Researcher: How does this 93-residue minibinder sit on its target, a bacterial DinB-like domain-containing protein?

Target: MSDALLDQLASSQQLLIAMTQLIADDAPDRVGAWTLRDIAAHLATTEKECFEPRIRAMAAGERPEFEYYSNDERDFDGITLRDSLNEWTETRARLIDFVRGLSEEERARVGIHKKFGELTVDGYLRIALEHDQDHLVSLERLATEAAR

Starting design: MELSEEEKEKRRKFYKNALRFMQYIFLGLEVKLDIEKKSRDSIELEVRKKSGATVRIEFERGSISAEPVDSGGSSEEPEKLLERIEEIIERVR

Folding the sequences together gives this model.
């Protein structure tokens, strides 16, 4: 396997999971509007509802048009941190396996995002990677509050 | 037992430094991480490349240390990985 982008996505998830587990016992109830569980549930839900189906549609040649996706107002009651991390692990692995099976031509297929404009499959994967990295900032805040 | 304000601040810095260090390793290297939390003030992790090259890193209060893990050969790959990790450690300090 020589796909640096897919390796980065797998490693990004490992980092976020490790950091989440590192601070889980000390995390405050909330930092801003979100708990540690909410961050994990948001990551898992975004992967399942947004990244995976959109990337599959582009790779299939559907040339989809995308609205801005958000689950910021979603109620995650009844979803545990552990279940969220397990679900995110399964969804990310499924997405990576799917993309690993694509040809170079399929990875260049496009969709039109209202905010980001024209995106290839690889372009959307980079958005997923940036989304992971944005939440490292959220974890840093929780870690700072957790040390109290 | 109640923690003093000074000890609380040391824990904040420890977690913050650990998170930033792990972020830098991840952004700078194509590696897998295995993390073992030894205490609230001590973390051990292994950074492993696909080649098998492995470096062990320990975070303790006020210090970060790293050393290569012997993979049973004379390969330079663990030492090269260590060199890159030491560059990242310098960024965190």
């Amino acid at each position: 396997m020589s796909d640096a982008l897919l390796d980065q996505l797998a490693s990004s998830q490992q980092l976020l999971i490790a950091m989440t587990q590192l601070i889980a016992d000390d995390a405050p109830d909330r930092v801003g509007a979100w708990t540690l569980r909410d961050i994990a549930a948001h990551l898992a839900t975004t992967e399942k509802e947004c990244f995976e189906p959109r990337i599959r549609a582009m790779a299939a040649g559907e040339r989809p048009e995308f609205e801005y996706y958000s689950n910021d107002e979603r109620d995650f009651d009844g979803i545990t941190l552990r279940d969220s991390l397990n679900e995110w692990t399964e969804t990310r692995a499924r997405l990576i396996d799917f993309v690993r099976g694509l040809s170079e031509e399929e990875r260049a297929r496009v969709g039109i995002h209202k905010k980001f404009g024209e995106l290839t499959v690889d372009g959307y994967l980079r958005i997923a990677l940036e989304h992971d990295q944005d939440h490292l900032v959220s974890l840093e805040r929780l870690a700072t509050e957790a040390a109290r | 037992m109640e923690l003093s304000e000074e000890e609380k601040e040391k824990r904040r810095k420890f977690y913050k430094n650990a998170l930033r260090f792990m972020q830098y390793i991840f952004l700078g290297l194509e590696v897998k991480l295995d993390i073992e939390k030894k205490s609230r003030d001590s973390i051990e992790l292994e950074v492993r490349k696909k080649s098998g090259a492995t470096v062990r890193i320990e975070f303790e209060r006020g210090s970060i240390s790293a050393e290569p893990v012997d993979s049973g050969g004379s390969s330079e790959e663990p030492e090269k990985l260590l060199e890159r990790i030491e560059e990242i450690i310098e960024r965190v300090r």

Modeller: Its first helix lies across the target's helices, with binder Tyr15, Leu19 and Met22 against a hydrophobic patch including target Leu15, Met19, Leu22 and Ile23. Its first strand runs alongside. All structures and outcomes here are computed, without experimental confirmation.

Researcher: Imagine a variant differing only by L33I/I35V. How would predicted affinity compare?

Modeller: It is higher, making this the incumbent, our best design so far. In the first strand, Leu33 only grazes target Gln14, whereas Ile33 rests against target Ser11. Val35 trades target Ala18 for Gln14 and Leu15. Both new residues form backbone hydrogen bonds with the target, suggesting a better seated strand, though neither edit is isolated.

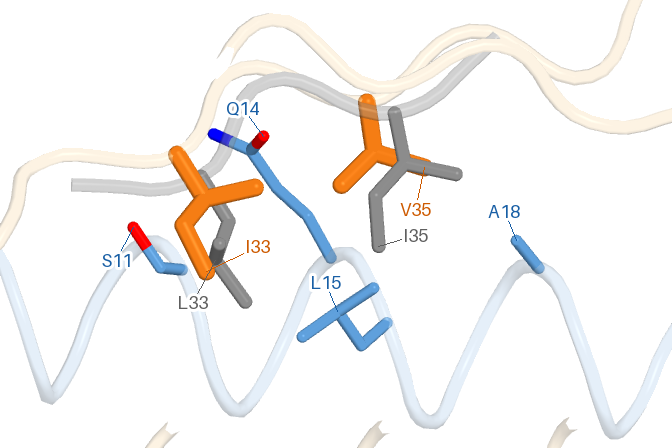
L33I/I35V near target Ser11, Gln14, Leu15 and Ala18, with the old binder overlaid on the new pose, old side chains gray, new ones orange and target residues blue. Throughout, dashed lines are the polar contacts of just the one model drawn; a bond that most other predictions lack is treated as absent in the text.

Researcher: What happens to predicted affinity with L19F?

Modeller: It rises, and the edit stays. On the first helix, Phe19 keeps leucine's contacts with target Met19, Leu136, Leu139 and Glu140 and adds Ile23 and Ala143. The larger ring probably fills this mostly hydrophobic site better.

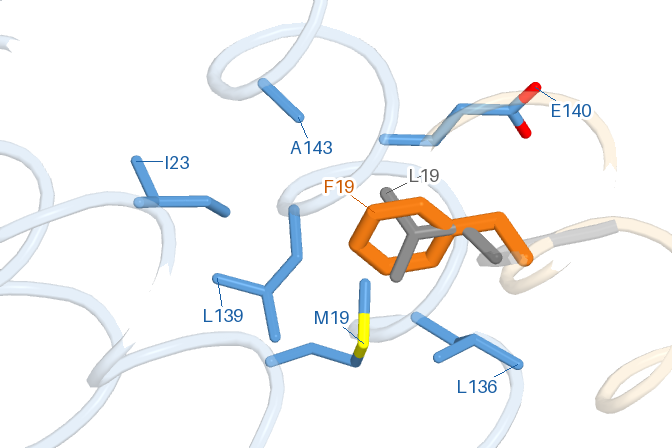
L19F among target Met19, Ile23, Leu136, Leu139, Glu140 and Ala143.

Researcher: Suppose I claim R20K/K32L is a better predicted binder. Do you agree?

Modeller: No, it is predicted to bind far worse. Helix position 20 loses its faint touch on target Glu140. On the strand, Leu32 still meets target Asp7, but without lysine's complementary charge, which may matter in this design.

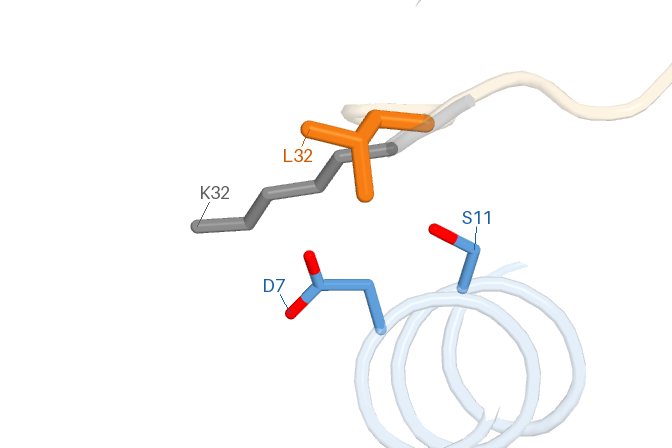
K32L beside target Asp7 and Ser11.

Researcher: Would you expect Q23M to help engagement?

Modeller: No, it should hinder it. Helix residue Met23 keeps glutamine's contact with target Leu136 but loses the hydrogen bond to Glu140, apparently without enough compensation here.

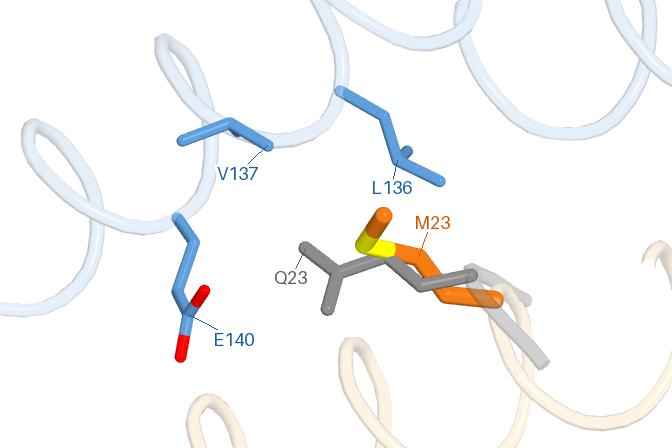
Q23M near target Leu136, Val137 and Glu140.

Researcher: How would R12L/Y15R compare with the incumbent?

Modeller: Its predicted affinity is lower. On the helix, Leu12 keeps target Ala147 and adds Thr144. Arg15 forms a salt bridge with target Asp26, but gives up tyrosine's contacts with Met19 and Ile23 and its hydrogen bond to the Leu22 backbone. Those losses may outweigh the gain.

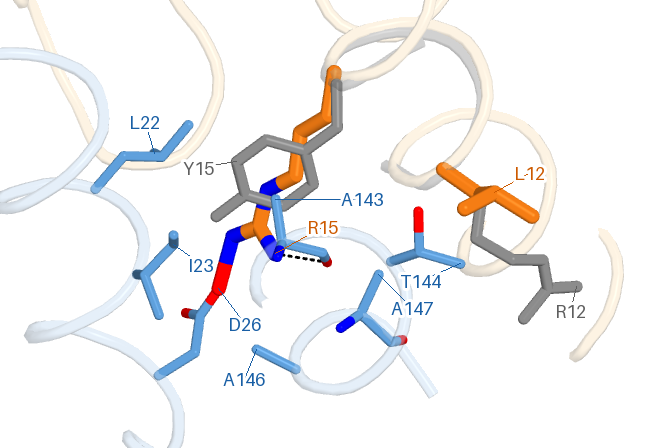
R12L/Y15R near target Leu22, Ile23, Asp26, Thr144 and Ala147.

Researcher: Describe the predicted change with I33L/R40P.

Modeller: Predicted affinity falls sharply. Restoring Leu33 removes the packing and backbone hydrogen bond at target Ser11, while loop residue Pro40 loses arginine's salt bridge to target Asp26. Either could be responsible.

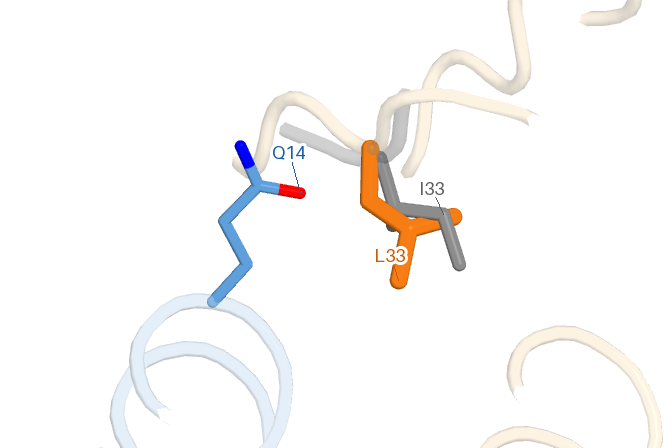
I33L beside target Gln14, with the old binder overlaid on the new pose.

Researcher: I43V improves predicted binding: agree or disagree?

Modeller: Disagree; it is modelled as worse. On the second strand, Ile43 skims target Ala18 and Met19, whereas Val43 meets target Leu22. Binder Ile33 meanwhile loses its packing against target Ser11 and Leu15, so the smaller side chain may unsettle the neighbouring strand.

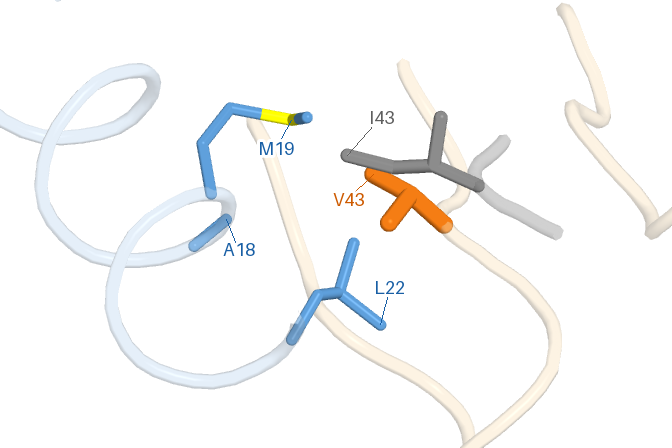
I43V near target Ala18, Met19 and Leu22.

Researcher: Should R11I/K32Y help the binder engage?

Modeller: No, it is expected to hinder engagement greatly. Helix residue Ile11 keeps target Ala147 but loses arginine's salt bridge to Asp26. Tyr32 leaves target Asp7 and only brushes Ser11. Removing positive charges beside acidic partners is a plausible cause.

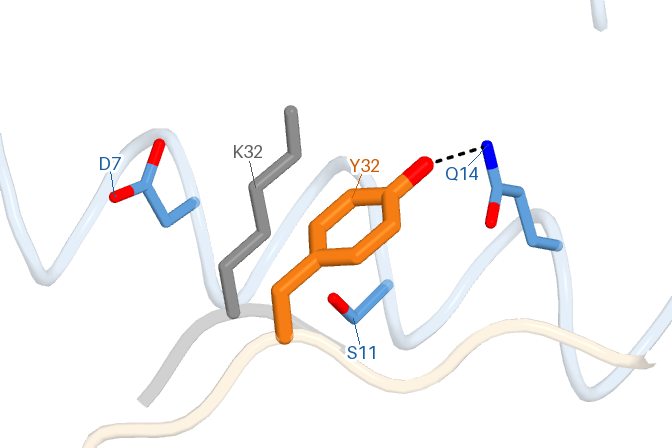
K32Y near target Asp7, Ser11 and Gln14.

Researcher: Imagine K32L alone. How does it compare?

Modeller: Predicted affinity is much lower, so this edit hurts even without R20K. Contact with target Asp7 persists, but binder Ile33 loses packing against target Ser11, and binder Tyr15 and Ala18 leave target Met19. Lysine's charge may help position this particular incumbent.

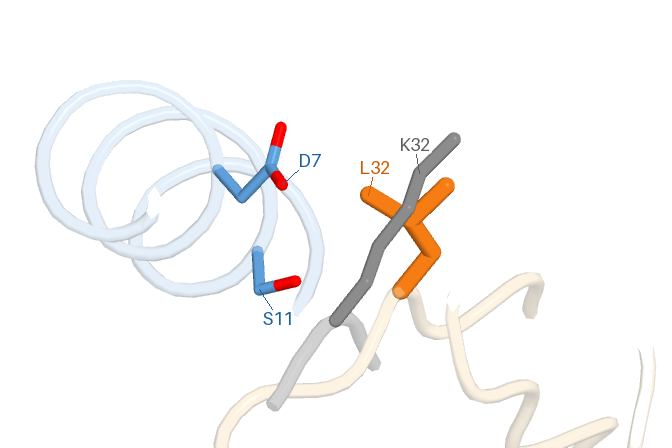
K32L beside target Asp7 and Ser11.

Researcher: How does predicted affinity respond to Q23M/K37V?

Modeller: It rises, and both edits are kept. Met23 again loses the hydrogen bond to target Glu140, now touching Leu136 and Val137. On the first strand, Val37 reaches target Leu22, where Lys37 has no stable partner. Since Q23M alone is unfavorable, K37V appears to make the difference, probably through hydrophobic packing.

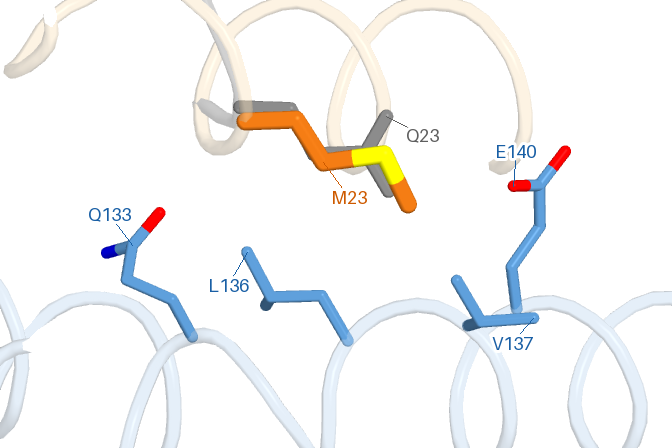
Q23M near target Gln133, Leu136, Val137 and Glu140.

Researcher: Would you agree that M22Y/D34P is a better predicted binder?

Modeller: No, it is predicted to be far worse. In the incumbent, helix residue Met22 nestles against target Leu15, Leu16 and Leu136, and strand residue Asp34 grazes target Gln14. The variant cannot be placed reliably, so its contacts offer no explanation. Tyrosine might crowd the site, or proline might distort the strand.

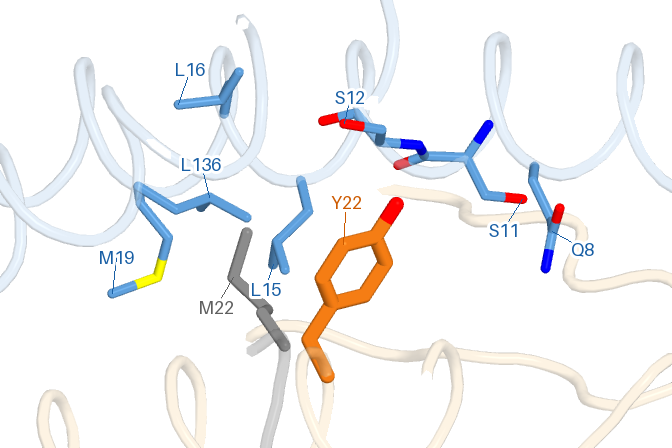
M22Y near target Ser12, Leu15, Leu16, Met19 and Leu136.

Researcher: Would you expect R12L/Y15R to help the present incumbent?

Modeller: Yes, it should help, and the pair is carried forward. Leu12 retains target Ala147. Arg15 replaces tyrosine's hydrogen bonds with a salt bridge to target Asp26, this time keeping Ile23 as well as Leu22 and Ala143. The intervening Q23M/K37V may let it gain the charge pairing while sacrificing less packing.

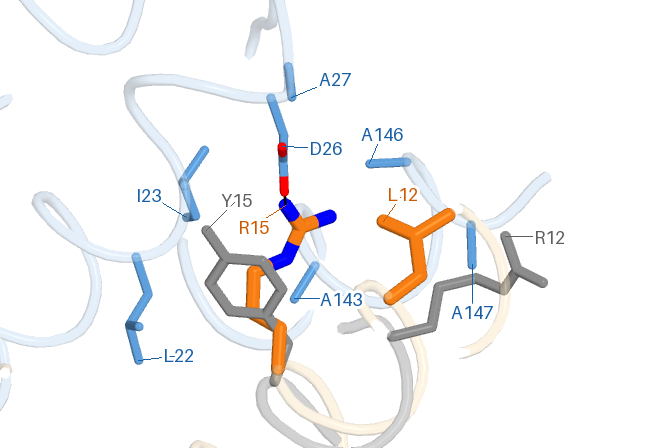
R12L/Y15R near target Leu22, Ile23, Asp26, Ala143 and Ala147, with the old binder overlaid on the new pose.

Researcher: How would a variant with L12K/K32L compare?

Modeller: Predicted affinity is roughly unchanged, and the incumbent stays. Lys12 loses target Ala147 and only skims Ala143, while Leu32 still meets target Asp7. The contacts don't explain why K32L is tolerated now; either the newer background or L12K could compensate.

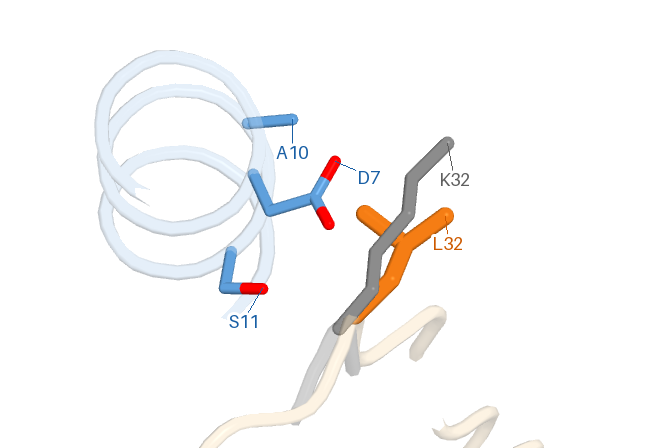
K32L near target Asp7, Ala10 and Ser11.

Researcher: What does D34T/V69A do to predicted affinity?

Modeller: It holds steady, and neither edit is kept. Thr34, like aspartate, hardly reaches target Gln14, and loop position 69 has no lasting target contact either way. Both seem peripheral.

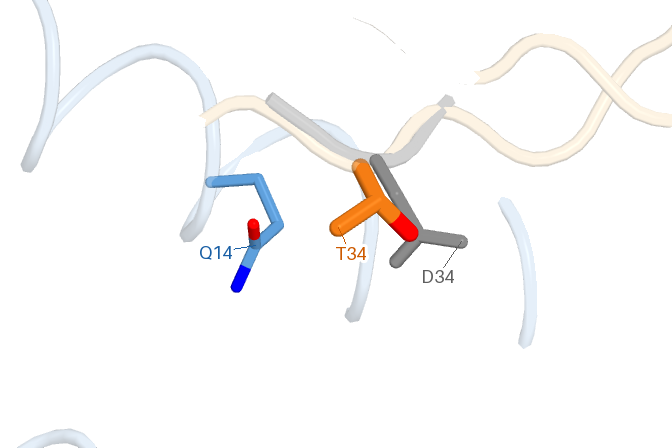
D34T beside target Gln14.

Researcher: R15M/M22R beats the incumbent in predicted binding: agree or disagree?

Modeller: Disagree; it is computed to bind far worse. Met15 keeps hydrophobic contacts but loses the salt bridge to target Asp26. Arg22 stays on target Leu15 while trading Ala18 and Met19 for Gln133 and Leu136. The binder shifts, and its Phe19 leaves target Leu22, Ile23 and Ala143. The lost bridge and the charge in a nonpolar patch could both contribute.

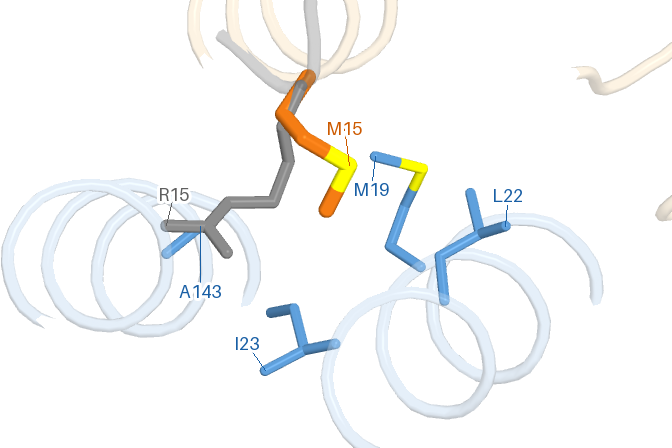
R15M near target Met19, Leu22, Ile23 and Ala143, with the old binder overlaid on the new pose.

Researcher: Which design is best overall?

Modeller: The one carrying R12L/Y15R/L19F/Q23M/L33I/I35V/K37V. It is predicted to bind far better than the start, with a confidently modelled interface.

Final design: MELSEEEKEKRLKFRKNAFRFMMYIFLGLEVKIDVEVKSRDSIELEVRKKSGATVRIEFERGSISAEPVDSGGSSEEPEKLLERIEEIIERVR

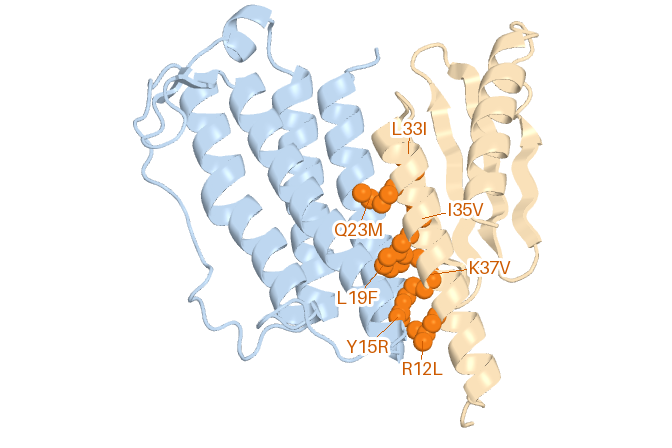
The final complex, with the target pale blue, the binder pale orange and side chains that differ from the start as orange spheres.

Researcher: What does this target want from a binder?

Modeller: The predictions favor a hydrophobic helix face: binder Phe19 between the target's helices, flanked by Met22, Met23 and Phe26. Alongside, they favor beta-branched strand residues, with Ile33 and Val35 making backbone hydrogen bonds to target Ser11 and Gln14, and Val37 and Ile43 covering target Leu22. Positive side chains suit the acidic rim: binder Arg11 and Arg15 at target Asp26, Arg40 at target Asp25 and, less consistently, Lys32 at target Asp7.

They disfavor shrinking binder Ile43, and usually stripping those rim charges. Variants with tyrosine or arginine at binder position 22, or proline at 34 or 40, also fare badly, though none of those edits is isolated. Q23M and R12L/Y15R are favored only in combination with other edits, so judge each in the design that will carry it.